An exposed aromatic ring surrounded by charged side chains poses a double problem for an antibody, which must cover the greasy surface without stranding the charges beside it. This site on 2-hydroxy-3-oxopropionate reductase is such a case: largely helical, with a phenylalanine and a methionine among several carboxylates and an arginine.

The target sequence is: MIVLPPSPDGGREVTIHGERAGTAYSLFDVMEYLHRAGLPAEDMAVDDPELIEWRGGGPYDWDGSA

The starting antibody Fv is: VH: QVQLVQSGAEVKKPGASVKVSCKGSGYTDTDSYIHWVRQAPGQRLEWIGEIFVSDGYTKYNQKFKGRVTLTVDISASTAYMELSSLRSEDTAVYYCARLPSGSRSRYLDIWGQGTLVTVSS VL: DVVMTQSPLSLPVTPGEPASISCRSSQSRLNKIYSTYLNWYLQKPGQSPQLLIYGVSNRASGVPDRFSGSGSGTDFTLKISRVEAEDVGVYYCMQQSVPQSTFGQGTKVEIK

Residues are numbered sequentially along each chain, without an antibody numbering scheme. All structures and effects described here come from computation, not from experiment. Each round alters the parent sequence, meaning the best design so far, and is judged against it.

Round 1 makes the heavy-chain substitution F52Y in CDR-H2, where Phe52 only grazes target Arg36. With F52Y, the predicted association with the target seems to hold. Tyr52 is just as marginal a neighbour of Arg36, so the added hydroxyl apparently finds nothing useful to do. The parent sequence keeps Phe52.

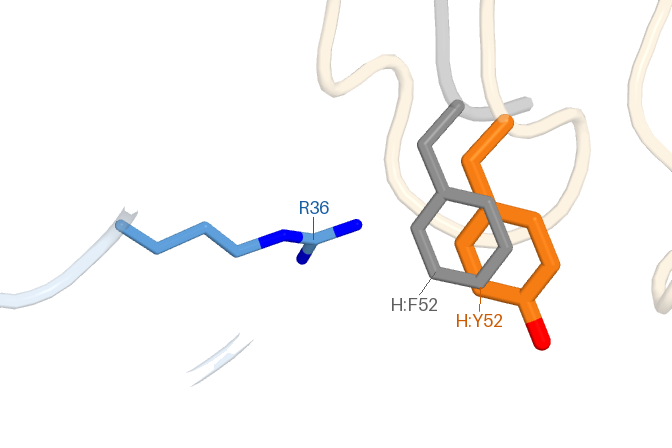
Heavy-chain F52Y beside target Arg36, with the old side chain in gray, the new one in orange and the target in blue. Throughout, dashed lines are the polar contacts of just the one model drawn; the description keeps to bonds found in a majority of the models.

Round 2 tries heavy-chain R106F in CDR-H3. Arg106 lies against target Phe28 and forms a salt bridge with target Asp29. This variant is predicted to underperform the parent sequence in binding and is set aside. No reliable bound arrangement emerges, so its contacts cannot be described. A phenyl ring could in principle pack against Phe28, but it cannot pair with a carboxylate, and that is a likely cost.

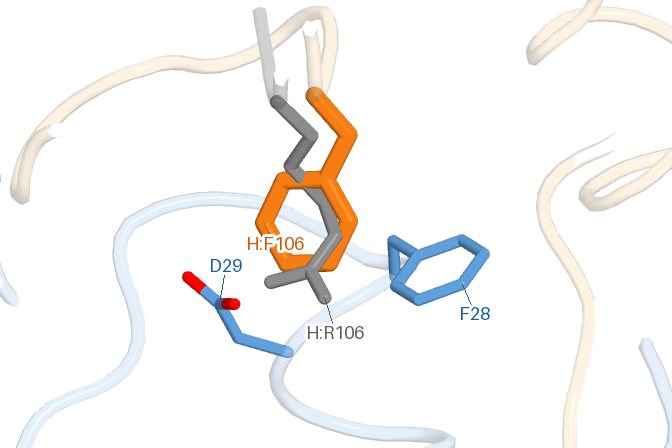
Heavy-chain R106F with target Phe28 and Asp29.

Round 3 introduces heavy-chain G102R, also in CDR-H3, where Gly102 makes only glancing contact with target Tyr25. The expected effect on affinity is beneficial. Arg102 forms a salt bridge with target Asp9, and it both rests against Tyr25 and hydrogen-bonds to it. Arginine probably suits this spot because its long side chain can lie along a ring while delivering a positive charge to an acid beyond. G102R joins the parent sequence.

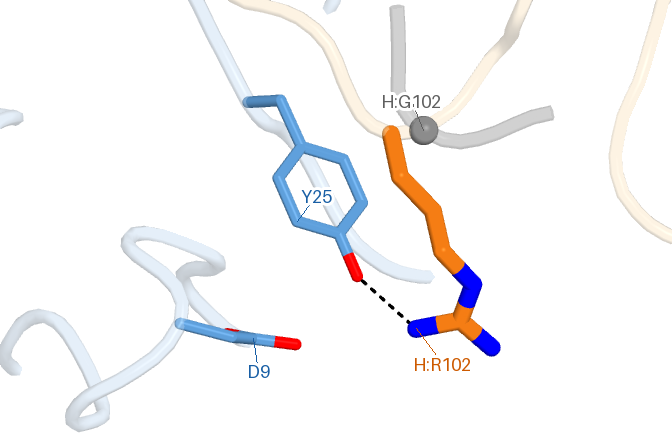
Heavy-chain G102R with target Asp9 and Tyr25.

Round 4 pairs heavy-chain R104W with light-chain Y37V. In the current parent, Arg104 of CDR-H3 leans on target Trp62, and Tyr37 of CDR-L1 on target Phe28. Judged against the parent sequence, the variant's modelled hold is looser, and neither substitution is kept.

Val37 still meets Phe28, but Trp104 leaves Trp62 and merely brushes target Tyr25 and Ser26. Light-chain Asn31, Lys32 and Ile33 all lose contacts with target Asp43, although new ones appear, including a hydrogen bond from Asn31 to the backbone of target Met44. The light chain seems to settle differently, and the cost cannot be assigned to either substitution alone.

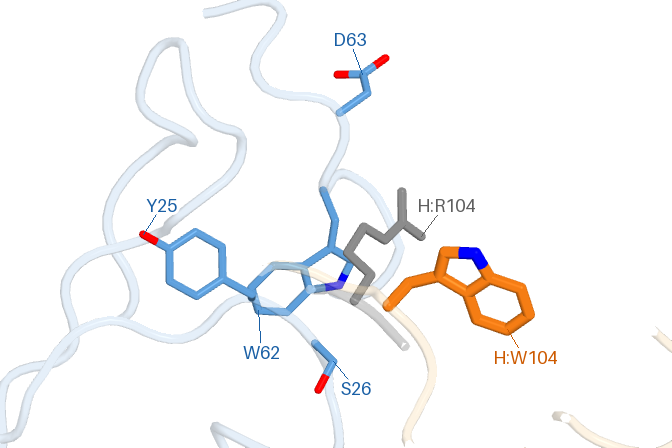
Heavy-chain R104W with target Tyr25, Ser26, Trp62 and Asp63.

Round 5 reverses a charge with heavy-chain R102E, replacing the arginine that engages target Asp9 and Tyr25. With R102E, the computed association seems to deteriorate. Glu102 finds no lasting partner, and heavy-chain Arg104 slips off target Trp62, while light-chain Pro99 picks up target His35. A carboxylate is probably repelled by Asp9, which fits the idea that positive charge matters here. Arg102 stays.

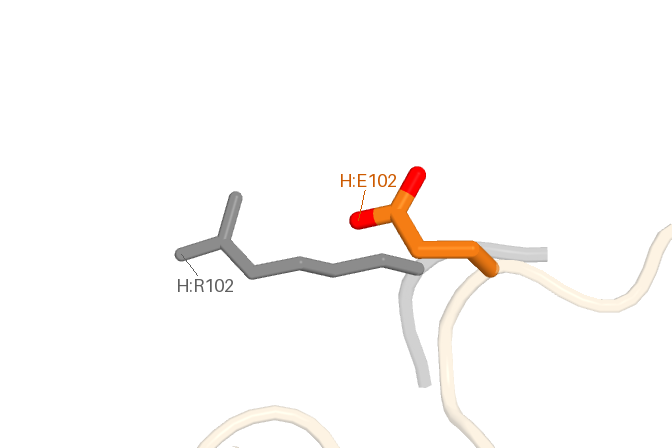
Heavy-chain R102E, with the old binder laid onto the new pose and no target residue close enough to be drawn.

Round 6 makes light-chain N31S in CDR-L1, where Asn31 sits against target Asp43. The antibody carrying N31S is predicted to match the parent sequence in binding. Ser31 hydrogen-bonds to Asp43, while heavy-chain Arg102 loses its hydrogen bond to target Tyr25. One small polar side chain appears to serve about as well as the other, and Asn31 is retained.

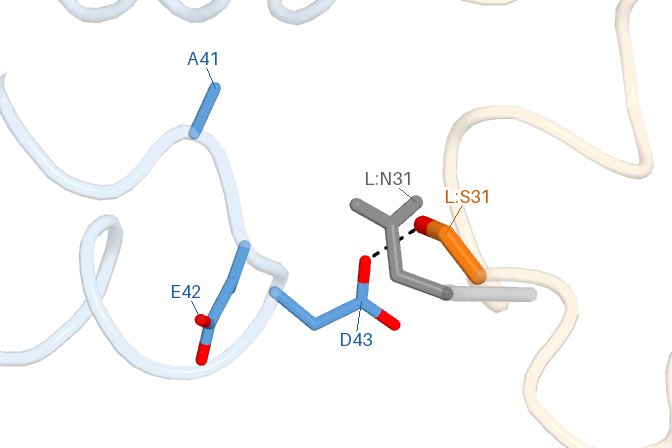
Light-chain N31S with target Ala41, Glu42 and Asp43.

Round 7 combines heavy-chain Y57R and R104A. Tyr57 of CDR-H2 packs against target Arg36, and Arg104 against target Trp62. The predicted effect on affinity is strongly detrimental, so the pair is dropped. The variant cannot be placed on the target with confidence. Arg57 would bring a positive charge up to Arg36, and Ala104 would offer little surface to Trp62. Either could be costly, and this round does not separate them.

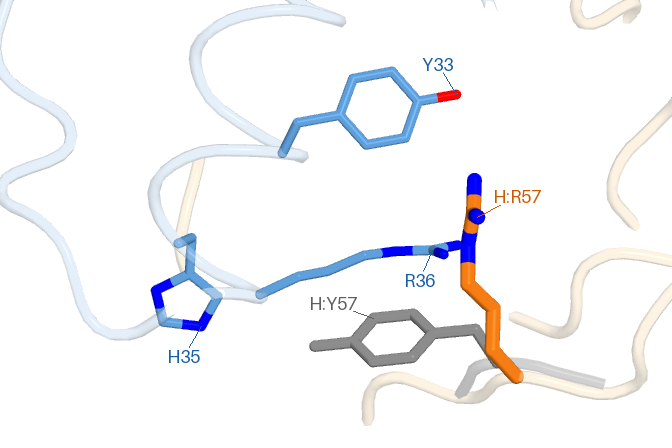
Heavy-chain Y57R, with the variant laid onto the earlier design's pose, near target Tyr33, His35 and Arg36.

Round 8 brings together heavy-chain D55L and light-chain N31R. Asp55 of CDR-H2 makes a salt bridge with target Arg36, and Asn31 touches target Asp43. Compared with the parent sequence, this variant's computed hold is far looser, and it is not carried forward. There is no dependable bound structure to inspect. Leucine cannot keep the salt bridge, and arginine may be too bulky at position 31 despite the nearby acids, but their separate effects are unknown.

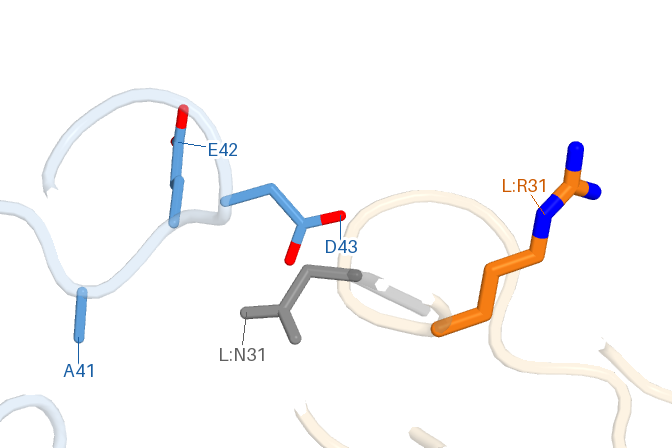
Light-chain N31R with target Ala41, Glu42 and Asp43.

Round 9 turns to CDR-L3 with light-chain Q96L. Gln96 is one of several side chains around target Phe28. In predicted binding, the variant outperforms the parent sequence. Leu96 packs against the same ring, and it plausibly does so at less cost, having no polar amide to pull out of water. Elsewhere, heavy-chain Arg106 gains a salt bridge with target Glu32, heavy-chain Lys59 stops packing against that glutamate, and light-chain Pro99 meets target His35. Q96L is carried forward.

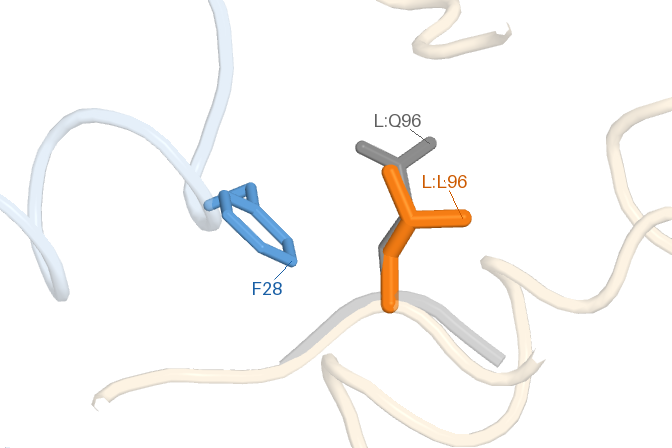
Light-chain Q96L with target Phe28.

Round 10 tests light-chain R29K in CDR-L1, where Arg29 forms a salt bridge with target Asp43. With R29K, the modelled association seems to hold. Lys29 makes no persistent contact with the target, which suggests that this particular salt bridge is dispensable. The parent sequence keeps Arg29.

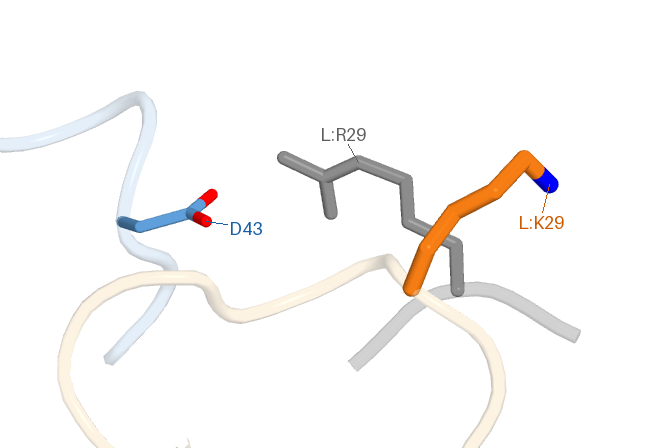
Light-chain R29K with target Asp43.

Round 11 replaces the same partner of target Asp43 through light-chain R29T. This antibody is expected to underperform the parent sequence in binding and is not kept. Thr29 also lacks a stable contact. In addition, heavy-chain Arg106 loses its bridge to target Glu32 and light-chain Pro99 leaves target His35, though light-chain Ile33 gains target Val46. Since lysine is tolerated without a direct contact, the difference may lie in longer-range attraction to this acidic surface, or in how the loop is supported.

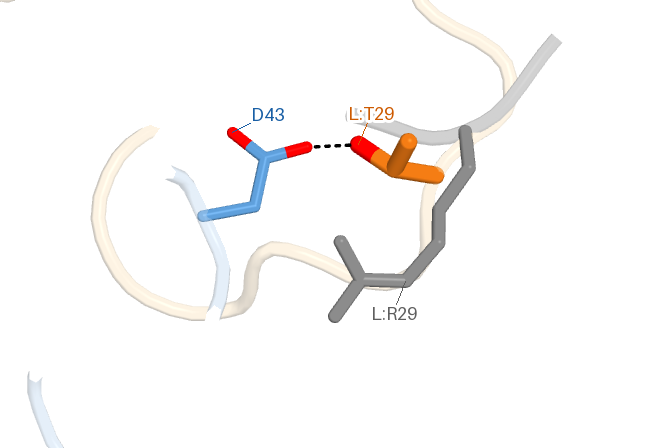
Light-chain R29T near target Asp43, with the old binder laid onto the new pose.

Round 12 makes two heavy-chain substitutions, D29F and K59L. Asp29 of CDR-H1 has no regular contact with the target, whereas Lys59 of CDR-H2 forms a salt bridge with target Glu32. The computed effect on affinity is beneficial, and both enter the parent sequence.

Phe29 still has no steady partner, and Leu59 only skims target Glu32 and His35, but heavy-chain Tyr33 now hydrogen-bonds to Glu32. The glutamate may simply have exchanged partners, while removing heavy-chain Asp29 offsets the loss of positive charge. These contacts do not fully explain the gain, and neither substitution can be credited alone.

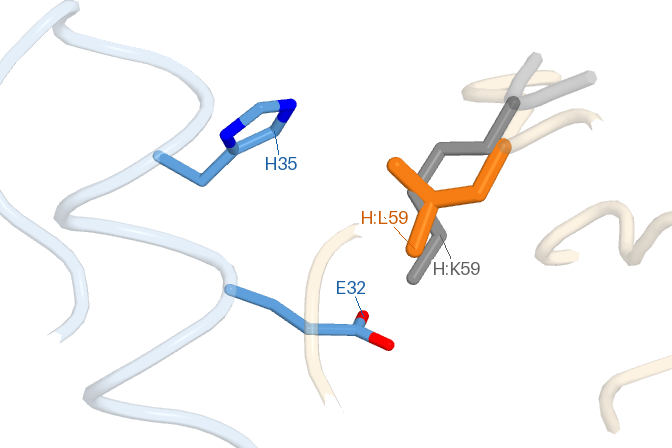
Heavy-chain K59L with target Glu32 and His35.

Round 13 applies light-chain N31S to this newer parent, in which Asn31 still rests on target Asp43. Judged against the parent sequence, the variant's predicted hold is neither firmer nor looser. Ser31 and the backbone of light-chain Ile33 hydrogen-bond to Asp43, and light-chain Tyr34 packs against target Ala41, while light-chain Lys32 gives up its packing on Asp43. The new hydrogen bonds may do little more than replace bonds to water. Asn31 remains.

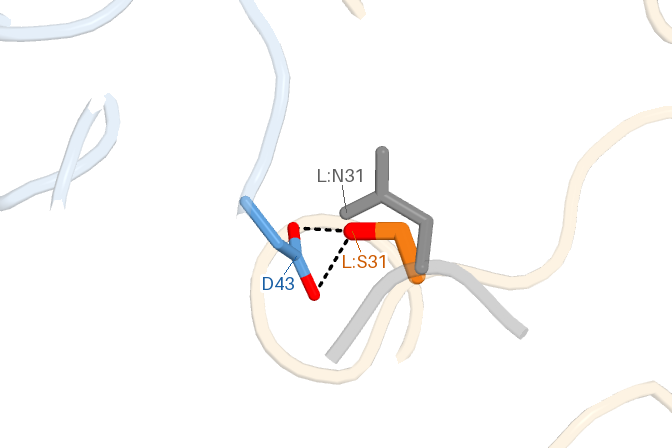
Light-chain N31S with target Asp43.

Round 14 revisits heavy-chain R106F. By now Arg106 touches target Phe28 and bridges to both target Asp29 and Glu32. In modelled binding, the variant falls far below the parent sequence, so Arg106 stays.

Phe106 packs against target Ser26 and Phe28, but the salt bridges are gone, as is the hydrogen bond from heavy-chain Tyr33 to Glu32. Light-chain Asn31 and Lys32 lose contacts with target Asp43, while their loop gains others with target Glu42 and Met44. Aromatic packing seems a poor exchange for a positive charge beside these carboxylates.

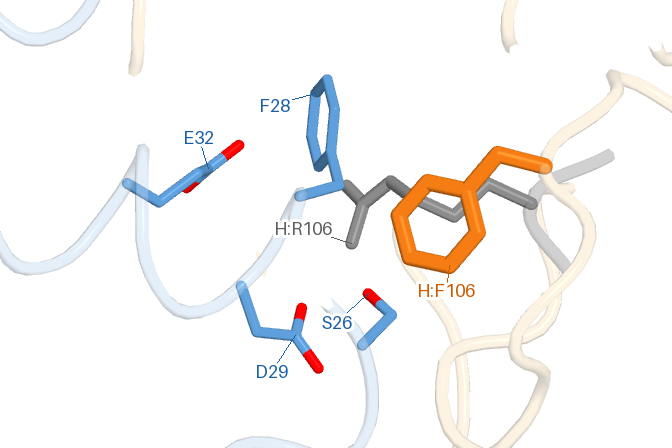
Heavy-chain R106F with target Ser26, Phe28, Asp29 and Glu32.

Round 15 makes heavy-chain Y57F, removing the hydroxyl from the ring that lies against target Arg36. With Y57F, the predicted association seems to hold. Phe57 keeps the contact with Arg36, suggesting that the ring does the work here. The parent sequence retains Tyr57.

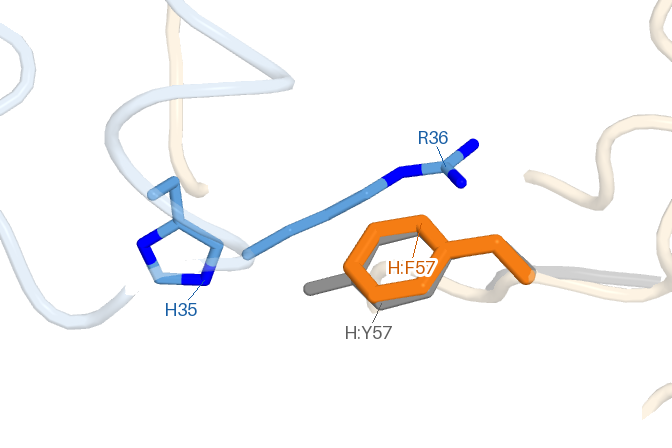
Heavy-chain Y57F with target His35 and Arg36.

The best design of the series carries heavy-chain D29F, K59L and G102R together with light-chain Q96L. It is predicted to bind far better than the starting antibody, and its interface is modelled with confidence.

Its sequence is: VH: QVQLVQSGAEVKKPGASVKVSCKGSGYTFTDSYIHWVRQAPGQRLEWIGEIFVSDGYTLYNQKFKGRVTLTVDISASTAYMELSSLRSEDTAVYYCARLPSRSRSRYLDIWGQGTLVTVSS VL: DVVMTQSPLSLPVTPGEPASISCRSSQSRLNKIYSTYLNWYLQKPGQSPQLLIYGVSNRASGVPDRFSGSGSGTDFTLKISRVEAEDVGVYYCMQLSVPQSTFGQGTKVEIK

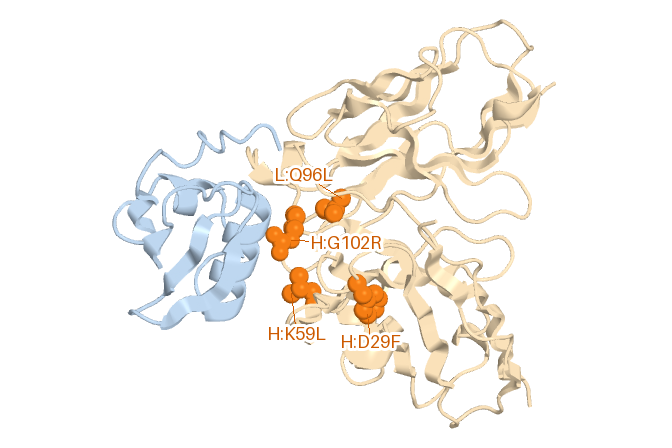
The whole final complex, with the target in pale blue, the antibody in pale orange and the side chains that differ from the start as orange spheres.

Against this target, the predictions favor a nonpolar centre with matched charges around it. Target Phe28 is best covered by aromatic and aliphatic side chains, here light-chain Tyr34, Tyr37, Leu96 and Val98, with leucine preferred to glutamine at position 96. Light-chain Ile33 extends that cover over target Leu27, Met31 and Val46.

Around the centre, they favor arginine at heavy-chain 102, facing target Asp9 and Tyr25, and at heavy-chain 106, facing target Asp29 and Glu32. In the best model, heavy-chain Arg104 engages target Trp62, heavy-chain Tyr33 hydrogen-bonds to Glu32, and light-chain Lys32 reaches target Asp43, Asp47 and Tyr60. Target Arg36 is met by an acid at heavy-chain 55 and an aromatic ring, tyrosine or phenylalanine, at heavy-chain 57. Light-chain 29 accepts arginine or lysine, and light-chain 31 asparagine or serine.

The predictions argue against an acid at heavy-chain 102, phenylalanine at heavy-chain 106 and threonine at light-chain 29. They also disfavor losing heavy-chain Asp55, Arg104 or the ring at 57, shrinking light-chain Tyr37 and enlarging light-chain Asn31, although these warnings rest only on paired substitutions.